# Side-chain requirements for a nanobody against a VOC domain-containing protein

The site on this VOC domain-containing protein poses a mixed chemical problem. Its strands and loops present aliphatic and aromatic side chains among charged groups and exposed backbone, so a binder must cover nonpolar surface while compensating the polar groups it removes from water.

Target sequence: MSPTIRSLVIPVSDLDAAKAVYTALLGAPHTDESYYVGYNVDGFEVALNPGDETAGPVAFADVEDLDATRETLLAAGATERTAPRHVAPETRICVLADADGNPFGLRGRQTSALPGASGGAVSGG

Starting nanobody (VHH) sequence: QLQLVESGGGLVQAGGSMRLSCAASRNDDFNYMGWHRQAPGKQRELVAKIVGKMIDYADSVKGRFTISRDNTKNTVYLQMNSLKVEDTAVYYCAAAILYGPELYWGQGTQVTVSS

Residues are numbered sequentially along each chain, not by an antibody scheme, and all mutations are in the binder. Every structure and effect on binding described here comes from computation rather than measurement. Each variant is built on and compared with the current lead, initially the starting design.

## 1. G52N/Y99W

Gly52 in CDR2 grazes target Pro50. Tyr99 in CDR3 sits in a hydrophobic pocket of target Val9, Val58, Phe60, Ile93 and Val95, its backbone hydrogen-bonded to target Asn49. The pair is predicted to be damaging. No reliable pose emerges; the indole may be too bulky, although Asn52 could also contribute.

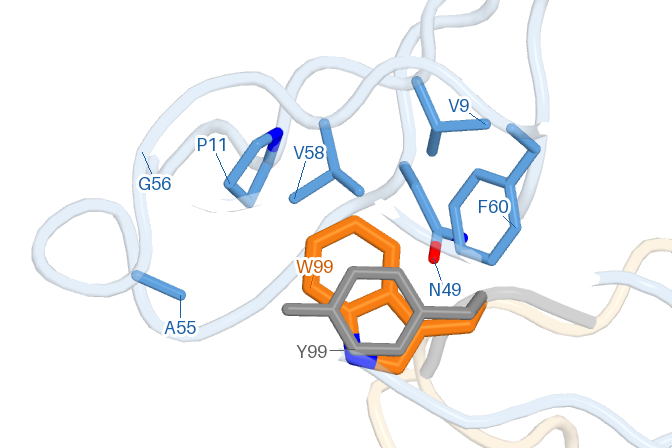
Y99W near target Val9, Val58 and Phe60, with the old side chain gray, the new one orange and target residues blue. Here and below, any dashes link polar atoms that lie close in one sampled model; the text counts only contacts that most of the models share.

## 2. M33V/Y99G

Met33 in CDR1 makes no persistent target contact, whereas Tyr99 occupies the pocket. This combination is computed to be unfavorable, and its binding geometry is uncertain. Glycine presumably leaves the pocket empty, though Val33 might separately disturb the binder.

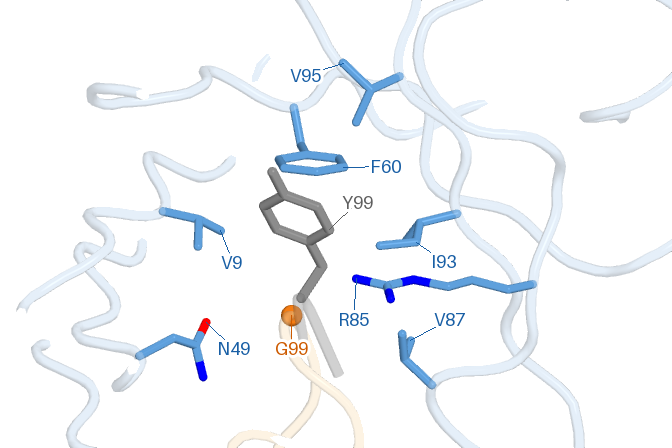
Y99G with target Val9, Phe60, Ile93 and Val95.

## 3. V51Y

Val51 in CDR2 rests against target Pro50. Tyrosine here is predicted to be neutral and is not retained. It meets the same proline, suggesting that extra bulk finds little to do. Elsewhere, binder Asn31 gains a hydrogen bond to target Asn49, while the backbone of binder Leu98 loses one to target Arg85.

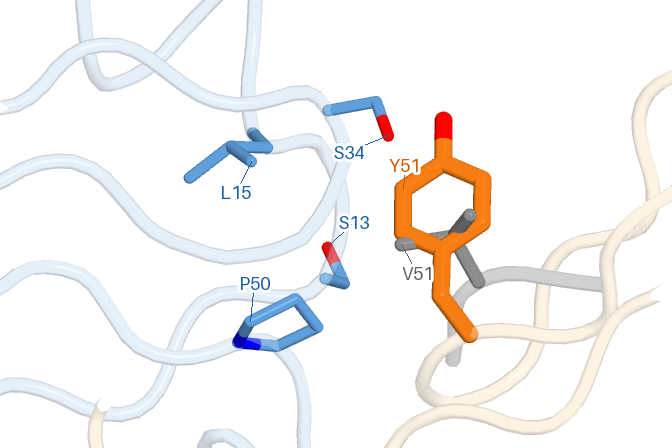
V51Y beside target Ser34 and Pro50.

## 4. Y32W/V51A

Tyr32 in CDR1 lies against target Tyr35, and Val51 against target Pro50. Predicted to be advantageous, this variant becomes the current lead. Trp32 keeps the aromatic contact and adds a hydrogen bond to the backbone of target Ser34, while Ala51 still reaches the proline. The new bond is a plausible cause, but neither mutation is tested alone.

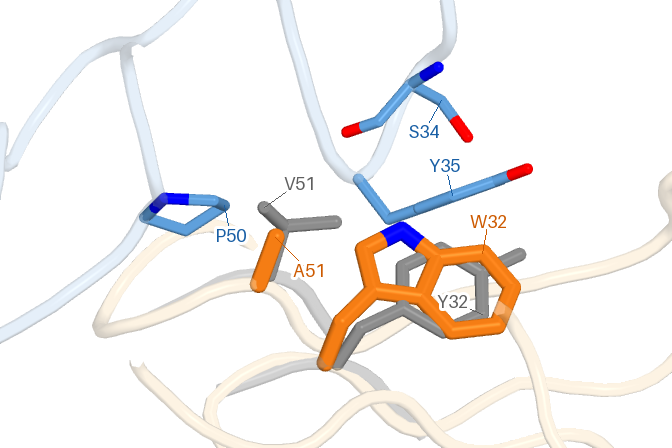
Y32W/V51A with target Ser34, Tyr35 and Pro50.

## 5. N31T/L98Y

Asn31 in CDR1 touches target Pro50 and hydrogen-bonds to its backbone. Leu98 in CDR3 contacts target Asn49 and bonds through its own backbone to target Arg85. The double mutation is predicted to be deleterious. Thr31 retains only the packing, while Tyr98 instead meets target Gly51 and bonds to the backbone of target Asp52, which binder Lys53 now also touches. These gains apparently fail to repay the lost interactions.

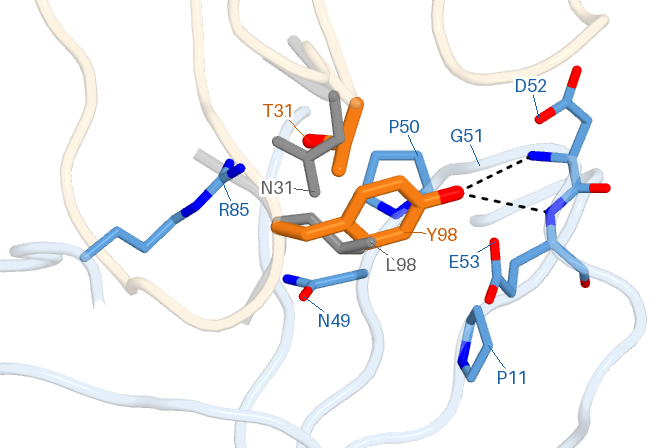
N31T/L98Y among target Asn49, Pro50, Gly51, Asp52 and Arg85.

## 6. Y99L

Leucine replaces the Tyr99 ring that fills the target's hydrophobic pocket. The change is computed to be strongly unfavorable, leaving no well-defined pose. This single mutation suggests that hydrophobicity is insufficient without the reach and flat shape of a ring.

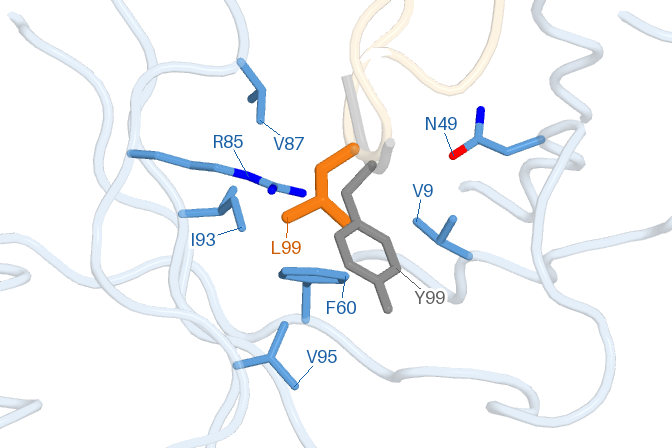
Y99L superimposed on the current lead's pose, with target Val9, Phe60, Ile93 and Val95.

## 7. R26A/I97H

In the current lead, Arg26 in CDR1 only brushes target His86, and Ile97 in CDR3 leans on target Val87. Together the mutations are predicted to be severely damaging. Ala26 has no lasting contact, His97 still meets the valine, and binder Met54 gains contact with target Pro50. Histidine may suit a nonpolar neighbor poorly, but the contacts do not explain so large a penalty.

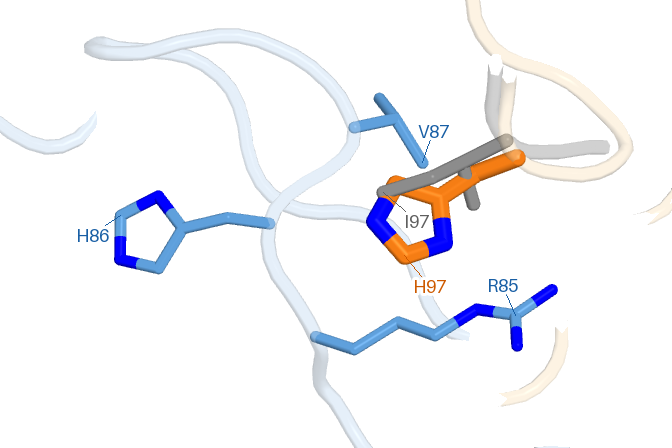
I97H beside target Arg85, His86 and Val87.

## 8. D29Y/L103V

Asp29 in CDR1 makes marginal contact with target Arg85, while Leu103 in CDR3 adjoins target Tyr35. The variant is computed to be unfavorable. Tyr29 lies against the arginine, and Val103 maintains the tyrosine contact. Losing negative charge near arginine, or shortening the leucine, could account for the cost.

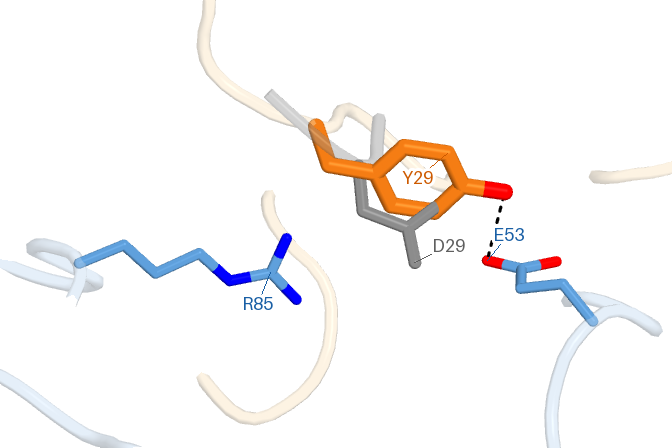
D29Y with target Glu53 and Arg85.

## 9. A96G/Y99F

Ala96 in CDR3 touches target Tyr35, and Tyr99 holds the pocket. These mutations are predicted to be tolerated, leaving the current lead unchanged. Gly96 loses its contact, but Phe99 preserves the backbone hydrogen bond and all pocket partners except target Ile93. The ring therefore seems more important than its hydroxyl.

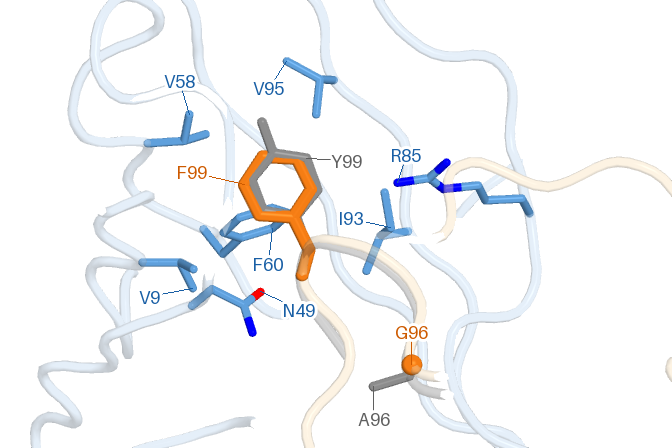
A96G/Y99F with target Val9, Val58, Phe60, Ile93 and Val95.

## 10. Y99R/L103V

Arginine replaces Tyr99 in the pocket, and valine replaces Leu103 beside target Tyr35. The result is predicted to be highly deleterious, and the binder cannot be placed reliably. Burying a charge among nonpolar residues is the likely difficulty, although Val103 may add to it.

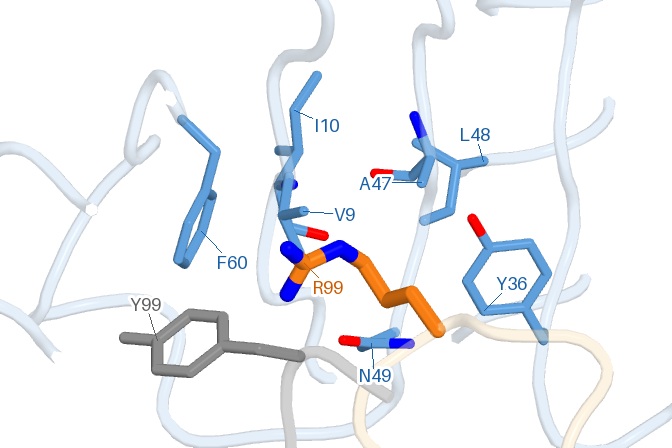
Y99R superimposed on the current lead's pose, with target Val9, Tyr36, Asn49 and Phe60.

## 11. D29E

Asp29, at the edge of contact with target Arg85, is lengthened by one methylene. This is computed to be unfavorable, even though Glu29 forms a salt bridge with the arginine. The contacts offer no explanation; desolvating and ordering a flexible side chain may cost more than the ion pair returns.

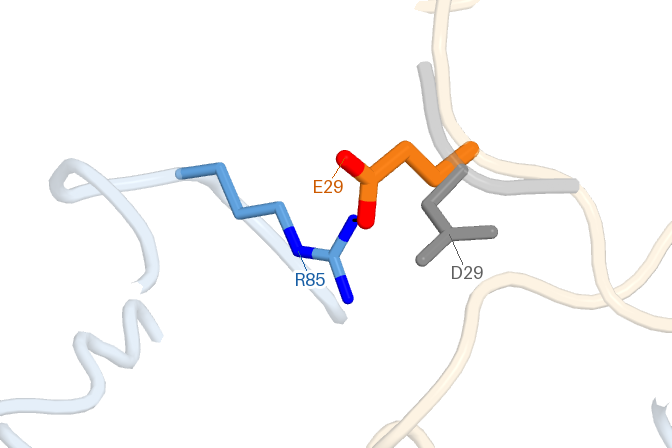
D29E beside target Arg85.

## 12. Y99F/P101Q

Tyr99 occupies the pocket, while Pro101 in CDR3 rests on target Tyr36. Changing both is predicted to be very damaging. The pose shifts: Phe99 exchanges target Val58 and Val95 for Ser7 and Val87 and loses its backbone bond. Gln101 keeps the tyrosine contact and hydrogen-bonds to target Glu45, while binder Asn31 switches its bond from target Pro50 to Asn49. Since Phe99 is tolerated in variant 9, suspicion falls on glutamine or on the combination.

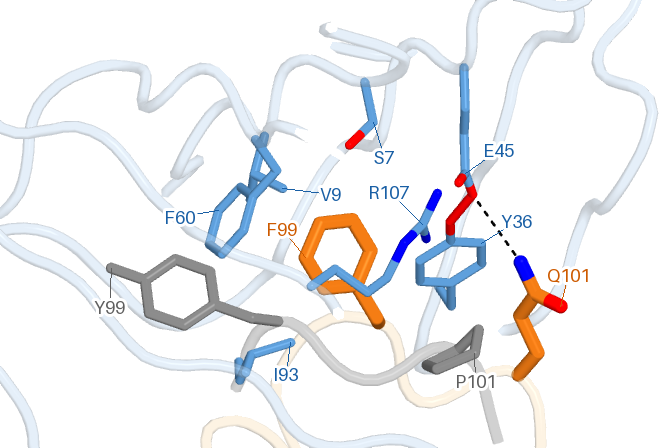
Y99F/P101Q among target Ser7, Val9, Tyr36, Glu45 and Phe60.

## 13. N31M/P101Y

Asn31 bonds to the backbone of target Pro50, and Pro101 contacts target Tyr36. This pair is predicted to be beneficial and is carried forward. Met31 gives up the bond but lies against target Asn49 and Pro50. Tyr101 spans target Tyr36, Ala88 and Thr91, hydrogen-bonding to the threonine, and this broader coverage may drive the gain. Binder Gln1 and Lys49 also engage target Pro89 and Ser34, respectively, while binder Ala96 leaves target Tyr35.

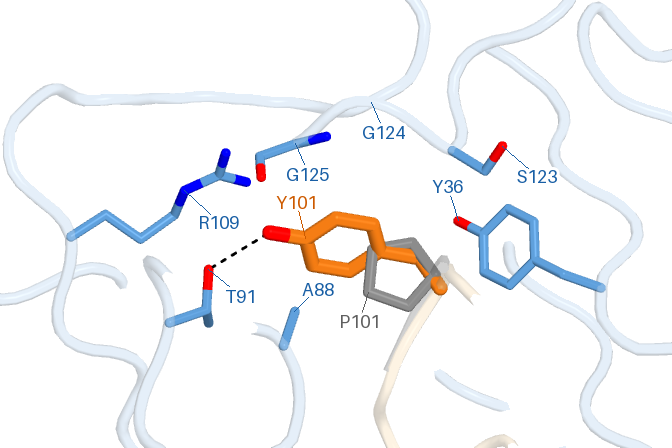
P101Y with target Tyr36, Ala88 and Thr91.

## 14. M31N

Met31, which touches target Asn49 and Pro50, reverts to asparagine. The reversion is computed to be favorable and gives the new current lead. Asn31 recovers its bond to the proline backbone, apparently worth more than methionine's packing. Binder Leu98 gains contact with target Glu53, the backbone of binder Gly100 bonds to target Asn49, and binder Gln1 releases target Pro89. Because only P101Y separates this design from variant 4, the predicted advantage over that design belongs to Tyr101.

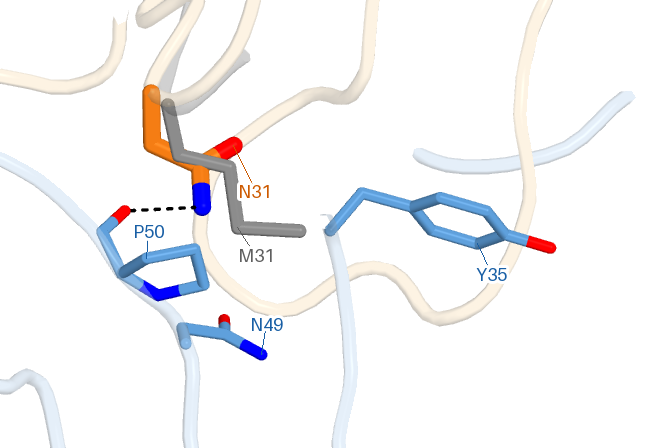
M31N beside target Tyr35, Asn49 and Pro50.

## 15. W32V/I97F

Trp32 covers target Ser34 and Tyr35 and hydrogen-bonds to the serine's backbone and side chain; Ile97 touches target Val87. Their replacement is predicted to be strongly deleterious, with no dependable pose. Valine offers neither a ring nor a side-chain donor, and phenylalanine may crowd its neighbors, but the effects cannot be separated.

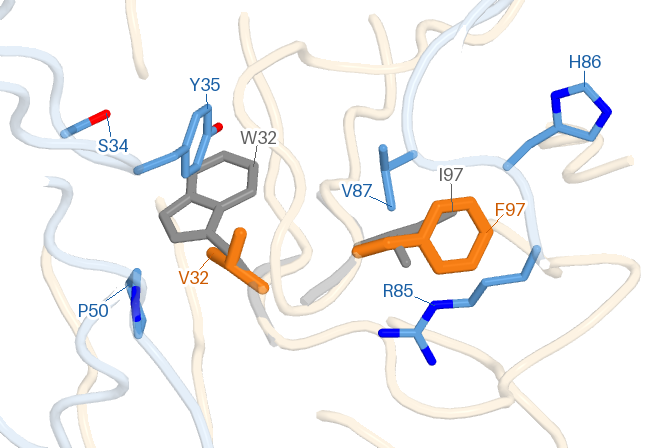
W32V/I97F with target Ser34, Tyr35 and Val87.

## 16. Y99L/Y104W

Tyr99 fills the pocket, while Tyr104 in CDR3 lies along target Val87, Ala88 and Pro89, bonding to the alanine backbone. The variant is computed to be highly unfavorable, and its geometry is unresolved. Given variant 6, Leu99 could suffice to explain this, so little can be inferred about Trp104.

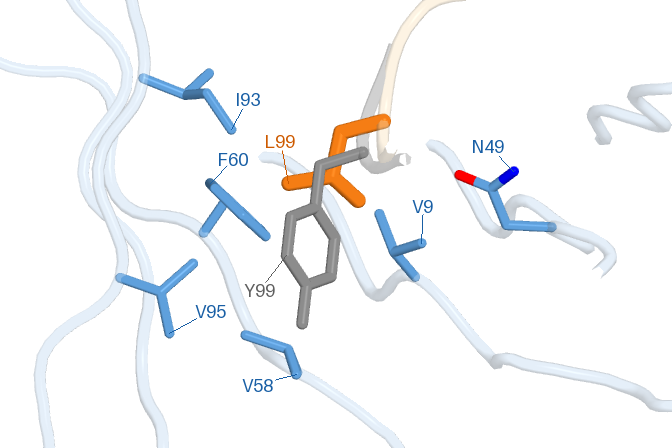
Y99L among target Val9, Val58, Phe60, Ile93 and Val95.

## The resulting design and the demands of the site

The best design is variant 14, which carries Y32W/V51A/P101Y. It has a confidently modelled interface and is predicted to bind far better than the starting nanobody.

Final sequence: QLQLVESGGGLVQAGGSMRLSCAASRNDDFNWMGWHRQAPGKQRELVAKIAGKMIDYADSVKGRFTISRDNTKNTVYLQMNSLKVEDTAVYYCAAAILYGYELYWGQGTQVTVSS

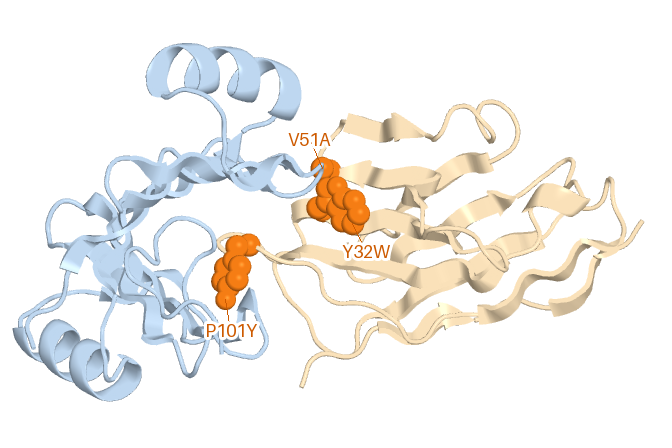
The whole final complex, with the target pale blue, the binder pale orange and side chains that differ from the start as orange spheres.

The predictions favor a six-membered aromatic ring at binder position 99, seated in the pocket around target Phe60. Tyrosine serves, and phenylalanine is tolerated in one pairing. Leucine is best avoided, and variants containing glycine, arginine or tryptophan there also fare worse, though each carries a second mutation.

Around this anchor, the favored binder residues combine surface coverage with hydrogen bonding: Tyr101 against target Tyr36, Ala88 and Thr91, Trp32 against target Ser34 and Tyr35, and Asn31 at the backbone of target Pro50. Binder Ile97, Leu98, Leu103 and Tyr104 provide further packing, and no variant replacing them improves the prediction, while a small side chain suffices at position 51. The predictions discourage glutamate at position 29 and, less certainly, glutamine at 101. On this target, an added polar contact appears no substitute for aromatic fit and preserved backbone hydrogen bonds.